Q: The target is a ChlI/MoxR AAA lid domain-containing protein from Planctomycetales: MTADEIVQLQQMVRRVPIAPHVIHFALRLVRATRVEEDDVPELVREWVSWGAGPRGVQYLLLAGKARAVLEGRFFVTTDDIKAVAKPVLRHRVITNYSAESSGITPDAVVERLLDELPDRRPGDEVAASVKQALTG

The starting design is a 70-residue minibinder: DDEADRATLKSIFEFLKEVLEDRKKKLKALKYMLKHGDPDDAEYLEEMIKQVEENMRFAEKIIKFIEKLI

Computed backbone of the complex, before any changes:
């Protein structure tokens, strides 16, 4: 999918706002998959070879908006992000050899991360930038 | 990268199709309630049906666009 095609999808769903705390939740989820981050969950260090990047956040927000509309809402909740987390991240989180030999799938990693992540944290009211949040 | 994006879009498409099928079941139930239920609820049910149909049409456009990218 090209950048232009991503923009077209975003234009189609621009009427569905996302509160900052929901964006922060999506960012925390994606950051939690990234082995190189300082405070990643132990399960990620154990099972993940490569985590999701900024495209993963974009897809979480896009799919979350589509799910919200289908559920009859014109706002996104953290439950929408949780519901789309597996289909979005399944192909963007790469498990390592240890995970494969143990039968641990990307879906299983995502499920465990969703169990550990808080829906809200102090500071979530501050506007979020997907690109800025994942740089570093 | 293009392969990962296509796989992601296919997974999203399949997931959203499942959600859409669930909403179709809800629409059918609402139409049944309108036809067989309390006449005093008719205006409320008609508004709910209209809203569900509009939401489904919008989401179907998104699903069709994603399908073209696969």
């Amino acid at each position: 999918m090209t950048a232009d095609e991503i923009v077209q999808l975003q234009q189609m769903v621009r009427r569905v706002p996302i509160a900052p705390h929901v964006i922060h939740f999506a960012l925390r989820l994606v950051r939690a998959t990234r082995v190189e981050e300082d405070d990643v969950p132990e399960l990620v260090r154990e099972w993940v070879s490569w985590g999701a990047g900024p495209r993963g956040v974009q897809y979480l927000l896009l799919a979350g908006k589509a799910r919200a509309v289908l559920e009859g809402r014109f706002f996104v909740t953290t439950d929408d992000i949780k519901a789309v987390a597996k289909p979005v991240l399944r192909h963007r989180v790469i498990t390592n050899y240890s995970a494969e030999s143990s039968g641990i799938t990307p879906d299983a990693v995502v499920e465990r991360l969703l169990d550990e992540l808080p829906d809200r944290r102090p500071g979530d009211e501050v506007a979020a930038s997907v690109k800025q949040a994942l740089t570093g | 990268d293009d392969e990962a994006d296509r796989a992601t879009l296919k997974s999203i498409f399949e997931f959203l199709k499942e959600v859409l099928e669930d909403r179709k079941k809800k629409l059918k139930a609402l139409k049944y309630m309108l036809k067989h239920g309390d006449p005093d609820d008719a205006e409320y049910l008609e508004e709910m049906i209209k809203q569900v149909e509009e939401n489904m049409r919008f989401a179907e456009k998104i699903i069709k666009f994603i399908e073209k990218l696969i």

Where do they meet?

A: Two binder helices cover a mostly helical, largely hydrophobic site. Helix 1 runs from target R55 and R92, past Y59 and P87, to L70. Helix 2 lies along target L9, M12, V69 and F74. All structures and outcomes here are computed, with no binding measured.

Q: Does the I12M, A59W variant outperform the starting design?

A: No, it is predicted to underperform badly. Binder I12 sits against target Y59, A63 and V88, and A59 against target L70. The variant has no reliable placement, so its contacts are unknown, but tryptophan may be too large for alanine's space.

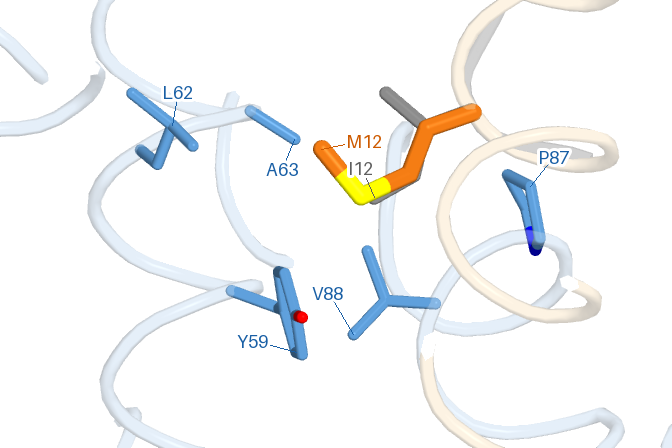
I12M near target Y59, A63 and V88, with the old side chain gray, the new one orange and target residues blue. Here and below, any dashes link polar atoms that lie close in one sampled model; the text goes by what most predictions agree on, which may be fewer bonds.

Q: A4E with L69F would impair recognition of the target. True?

A: Not true; predicted recognition stays steady. Binder E4 adds a salt bridge to target R92, and F69 touches target M1 and E5 as leucine does. The extra bridge brings no evident gain, and neither mutation is kept.

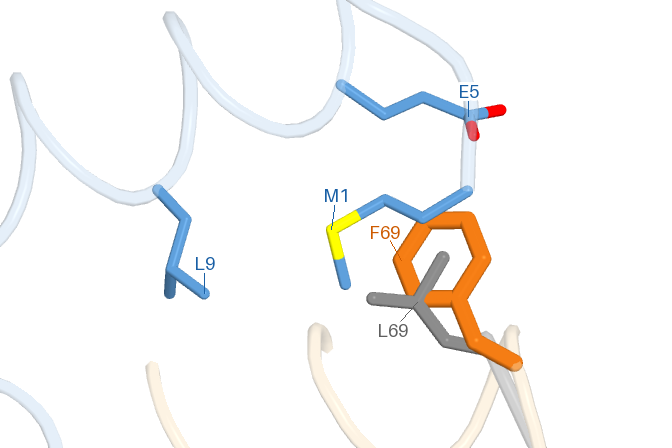
L69F beside target M1, E5 and L9.

Q: Is L9K, K61R, F65M worth synthesizing for tighter binding?

A: No, it is predicted to bind worse. Binder K9 keeps target Y59 but loses M1, M65 retains only target L9, and R61 stays peripheral. Binder D5 also loses its hydrogen bond to target Y59. A charge may suit leucine's greasy surroundings poorly.

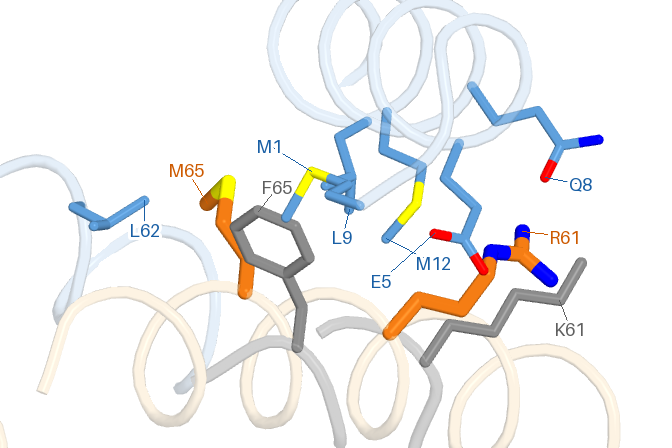
F65M and K61R near target Q8, L9 and M12.

Q: Does L20V, I63V, F65K outperform the parent sequence?

A: No, it underperforms in the prediction. Binder V20 still reaches target L70, and position 63 stays clear of the target. K65 keeps phenylalanine's partners and hydrogen-bonds to target Q8. Charge beside target L9 and M12, or the smaller valines, could outweigh that bond.

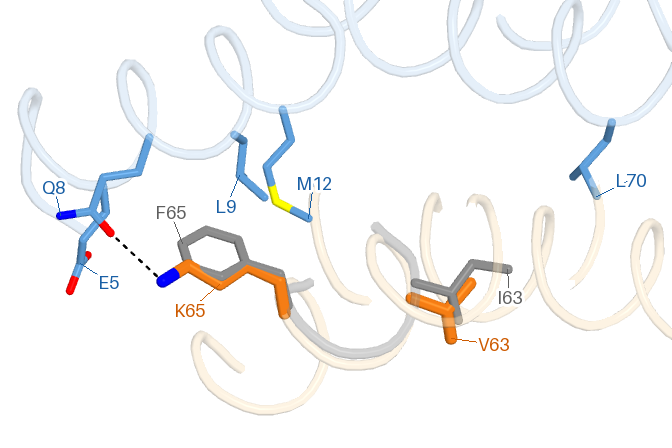
F65K and I63V with target Q8, L9, M12 and L70.

Q: F15Y with V52Q would impair recognition. True?

A: Not true; predicted recognition improves, and both mutations enter the parent sequence. Binder Y15 preserves the ring's contacts with target R67, A83, V84 and P87 while adding a hydrogen bond to R67. That plausibly explains the gain, since position 52 makes no lasting contact before or after, though neither mutation is tested alone.

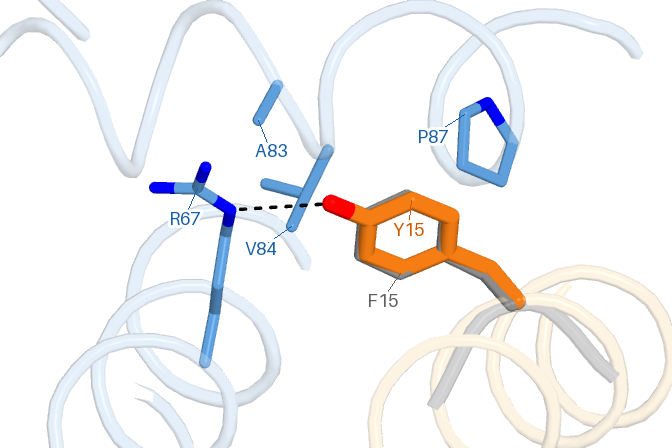
F15Y among target R67, A83, V84 and P87.

Q: Is L16F with R23M worth making?

A: No, expect weaker binding. Binder F16 adds target R67 to leucine's partners, A66 and L70. However, M23 gives up arginine's contact with target L70, including a backbone hydrogen bond that its side chain cannot supply. Either mutation could be responsible.

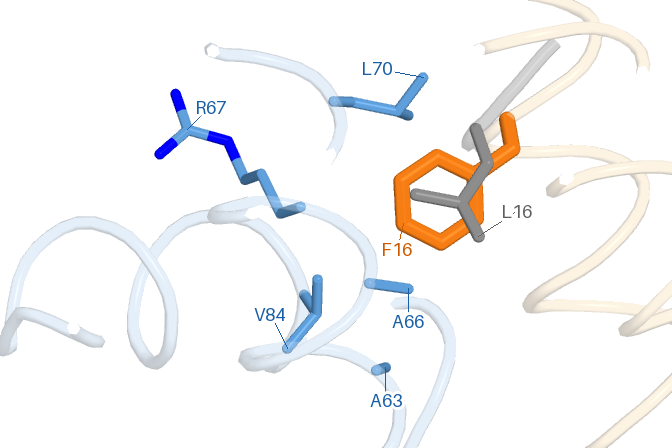
L16F beside target A66, R67 and L70.

Q: Does N55G, K61R, F65V outperform the parent sequence?

A: Yes, it is predicted to, and all three carry forward. Binder G55 loosens the contact with target F74, R61 only grazes target M12, and V65 keeps target L9 and M12 but drops Q8. Binder Q52 replaces R23 in hydrogen-bonding to the target L70 backbone. Smaller side chains may let helix 2 settle differently.

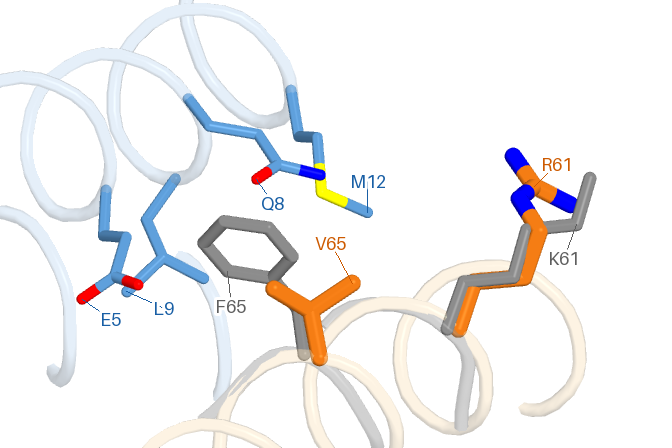
F65V and K61R near target Q8, L9 and M12.

Q: L9W, S11T and R23Y together would impair recognition. True?

A: True, predicted recognition suffers severely, with no convincing complex. In the parent sequence, binder L9 touches target M1 and Y59, S11 hydrogen-bonds to target H91, and R23 rests against target L70 and E71. Disturbing both ends of helix 1 may be too much.

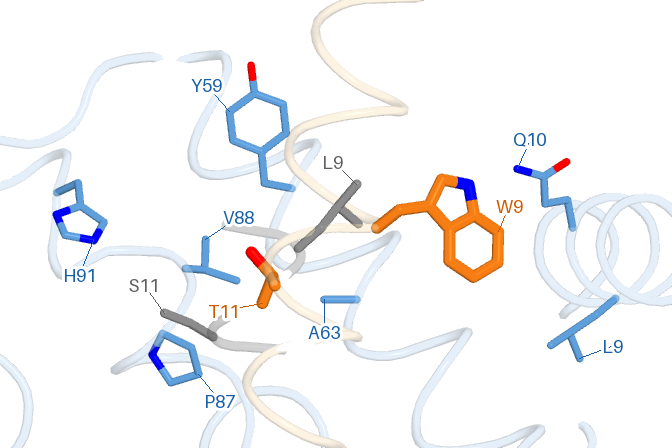
L9W and S11T near target Y59, P87 and H91.

Q: Is L16Y with E54P worth synthesizing?

A: No, it probably binds far worse; the prediction finds no dependable arrangement. Tyrosine would bring bulk and a hydroxyl to binder L16's nonpolar seat against target A66 and L70. Binder E54 only skims target F74, but proline could break helix 2.

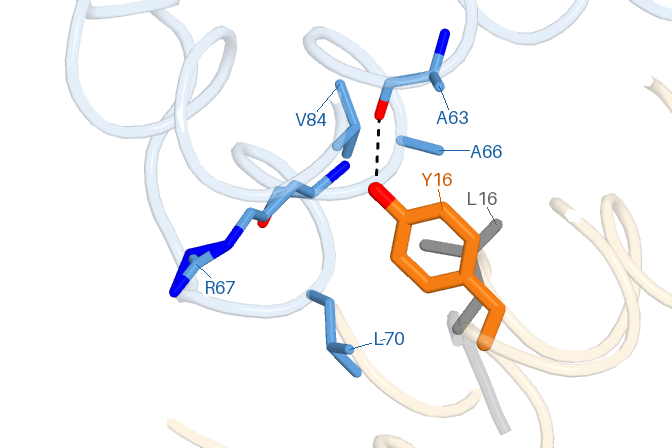
L16Y near target A66, R67 and L70.

Q: Does A7E with I66L outperform the parent sequence?

A: No, it is predicted to underperform. Binder position 7 still touches target H91, and position 66 still touches target L9. The contacts leave this decline unexplained.

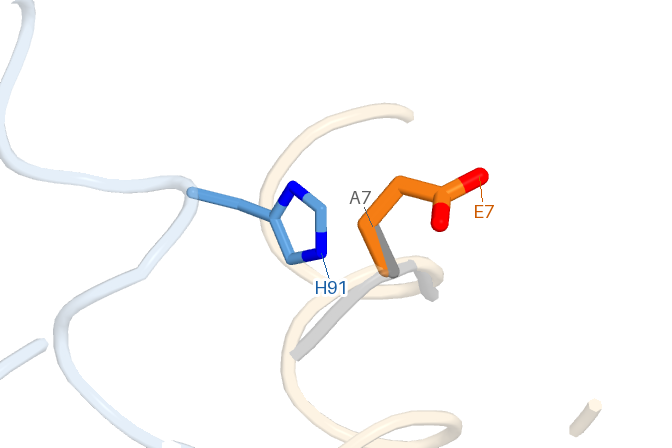
A7E beside target H91.

Q: L9M with A59L would impair recognition. True?

A: True, predicted recognition drops sharply, and the binder's placement becomes uncertain. Methionine alters binder L9's fit against target M1 and Y59. Leucine enlarges binder A59 next to target L70, where it may cause crowding, as suspected for tryptophan.

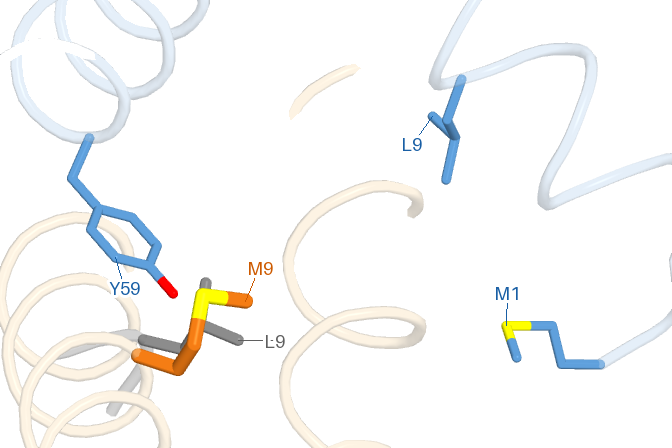
L9M near target M1 and Y59.

Q: Is D5M with E54D worth making?

A: No, expect much weaker binding, with no trustworthy pose. Binder D5 forms salt bridges with target R55 and R92 and a hydrogen bond with Y59, which methionine cannot reproduce. That seems more consequential than shortening peripheral binder E54.

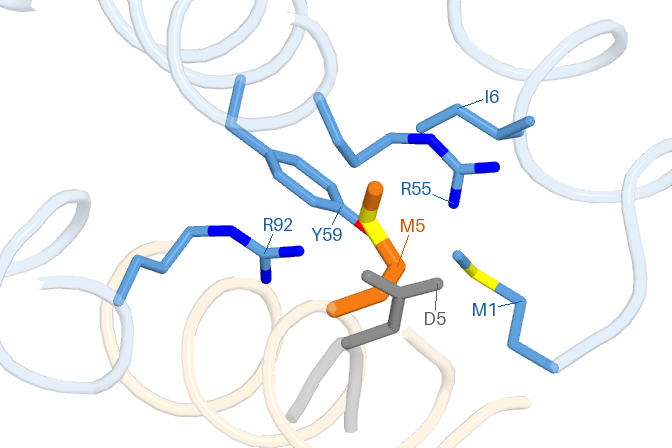
D5M laid onto the earlier design's pose, near target R55, Y59 and R92.

Q: Does R23S with I62T outperform the parent sequence?

A: No, it falls far behind in the prediction and docks unreliably. Serine lacks binder R23's reach toward target L70 and E71. Threonine puts a hydroxyl where binder I62 meets hydrophobic target V13 and A66. Both could plausibly hurt.

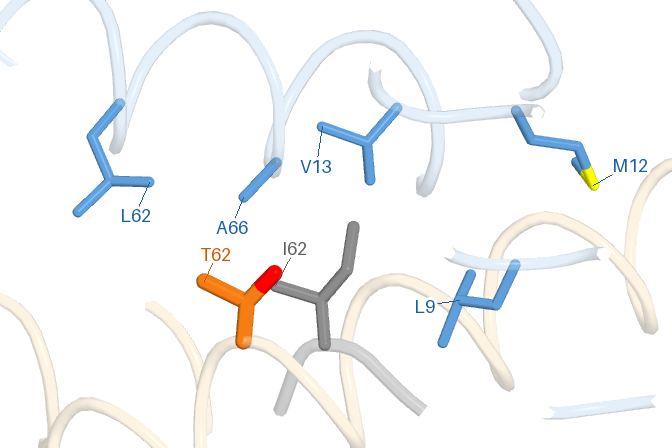
I62T near target M12, V13 and A66.

Q: D2G with Q52R would impair recognition. True?

A: True, predicted recognition is impaired. Binder G2 loses a marginal contact with target M1. R52 merely brushes target E71 and G72, giving up glutamine's hydrogen bond to the L70 backbone, which may be the larger cost. Binder V65 also loses target M12.

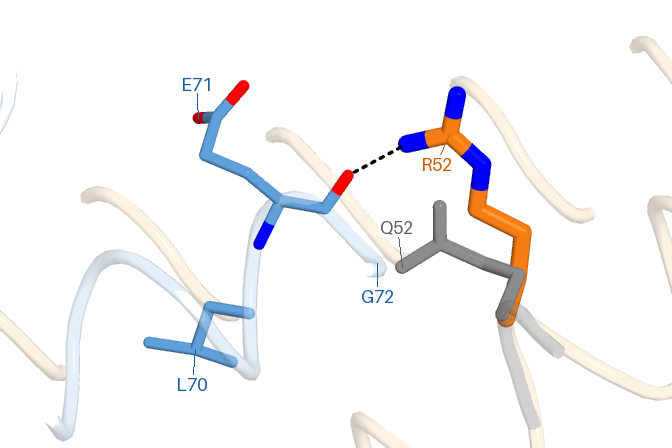
Q52R beside target L70, E71 and G72.

Q: Is L9I with L16V worth synthesizing?

A: No, it is predicted to bind far worse. Binder I9 loses target M1, V16 loses target A66, and both L20 and Q52 disengage from target L70. These beta-branched replacements stay hydrophobic, suggesting that leucine's shape matters at one or both positions.

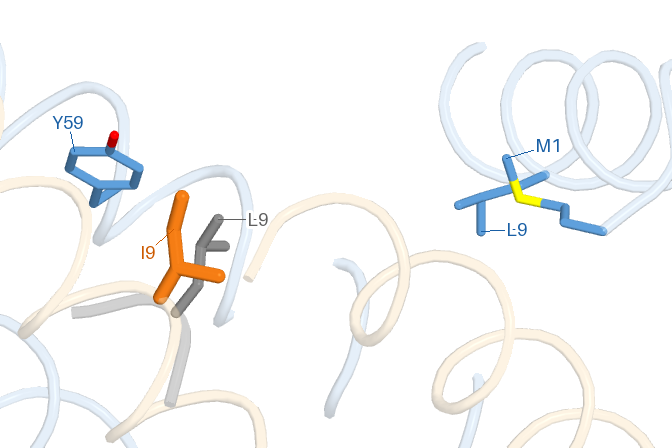
L9I near target M1 and Y59.

Q: Does A59G with L69M outperform the parent sequence?

A: Yes, it outperforms in the prediction, and both mutations are kept. Binder G59 only grazes target V69 and L70, while flexible M69 adds target Q8 to E5 and L9. Binder F58 gains target F74, and I63 gains target L70. Removing alanine's methyl may let those neighbors approach, though methionine could share the credit.

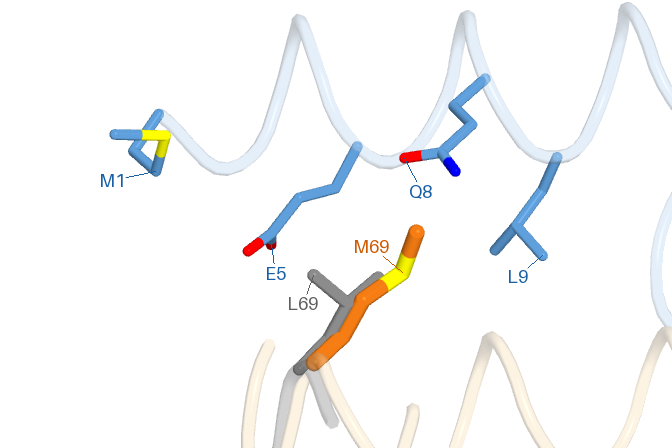
L69M beside target E5, Q8 and L9.

Q: D5M, Q52M and E54N together would impair recognition. True?

A: True, predicted recognition declines. Binder M5 loses the salt bridges to target R55 and R92, M52 loses the bond to the target L70 backbone, and N54 drifts from target F74. Binder R23 gains backbone hydrogen bonds to target L70 and E71, apparently too little compensation.

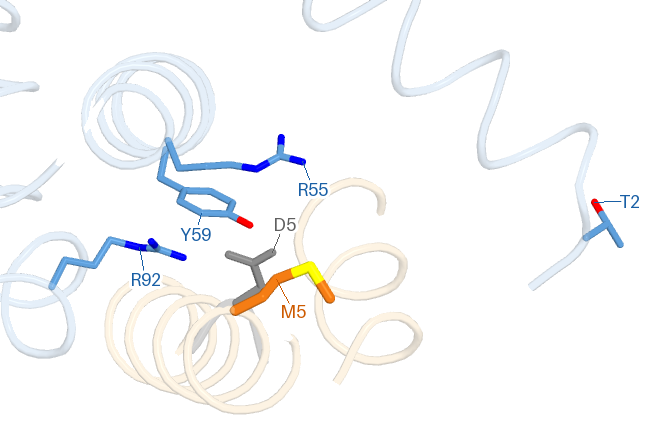
D5M near target R55, Y59 and R92.

Q: Is G59L with I63V worth making?

A: No, expect much weaker binding. Binder L59 now presses against target L70, but V63 and Q52 lose that residue, and F58 loses target F74. Bulk at 59 may prop helix 2 away, consistent with the earlier enlargements there.

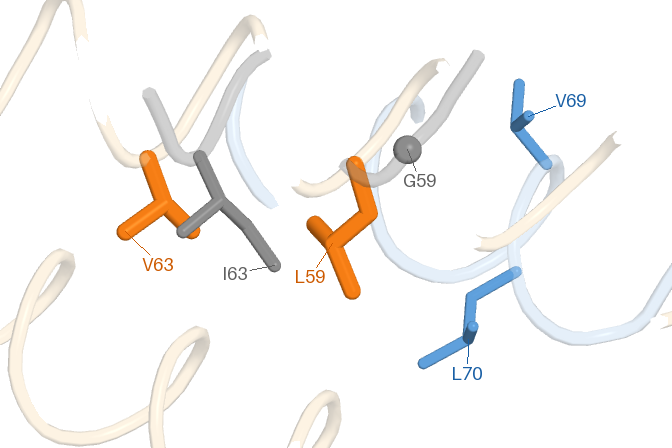
G59L and I63V beside target V69 and L70.

Q: Does L16V with F58Y outperform the parent sequence?

A: No, it is predicted to underperform. Binder V16 scarcely reaches target A66 and L70. Y58 hydrogen-bonds to the target M12 backbone and gains R15, but loses V13. The shortened side chain at 16 may cost more than that bond returns.

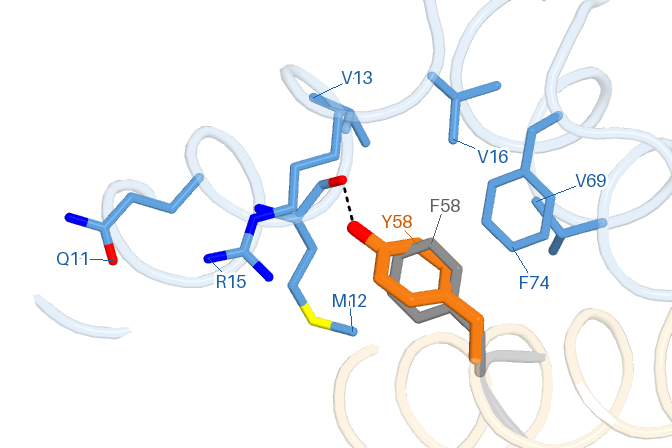
F58Y among target M12, V13, R15 and F74.

Q: Which design comes out best overall?

A: The one carrying F15Y, V52Q, N55G, A59G, K61R, F65V and L69M, with a confidently modelled interface and far better predicted binding than the start: DDEADRATLKSIFEYLKEVLEDRKKKLKALKYMLKHGDPDDAEYLEEMIKQQEEGMRFGERIIKVIEKMI

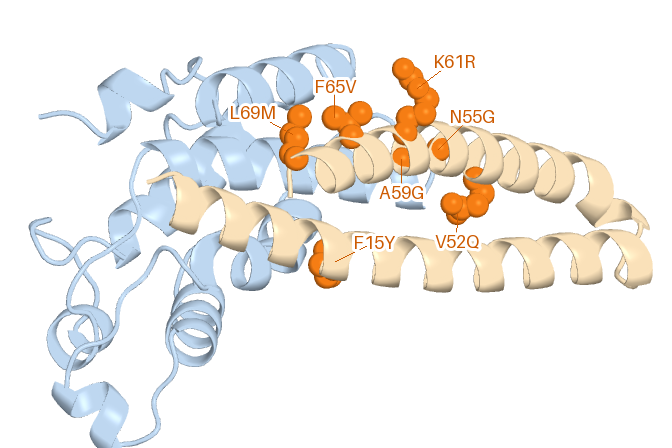
The final complex, with the target pale blue, the binder pale orange and side chains that differ from the start as orange spheres.

Q: What does this target want from a binder?

A: On helix 1, the predictions favor acidic D5 facing target R55 and R92, small polar T8 and S11 bonding to target R92 and H91, and Y15 pairing ring contact with a hydrogen bond to target R67. They favor aliphatic L9 and I12 against target Y59, and L16, V19 and L20 around target L70, with long R23 alongside.

On helix 2, they favor Q52 bonding to the target L70 backbone, glycine at 55 and 59, and hydrophobic F58, I62, I63, V65, I66 and M69 along the patch spanning target L9, M12, V13, V69 and L70.

They disfavor bulk at binder position 59, losing the acid at 5, replacing L9, L16 or R23, polar groups at 62, and proline within a helix. Since mutations always come in groups, these single-position preferences remain inferences.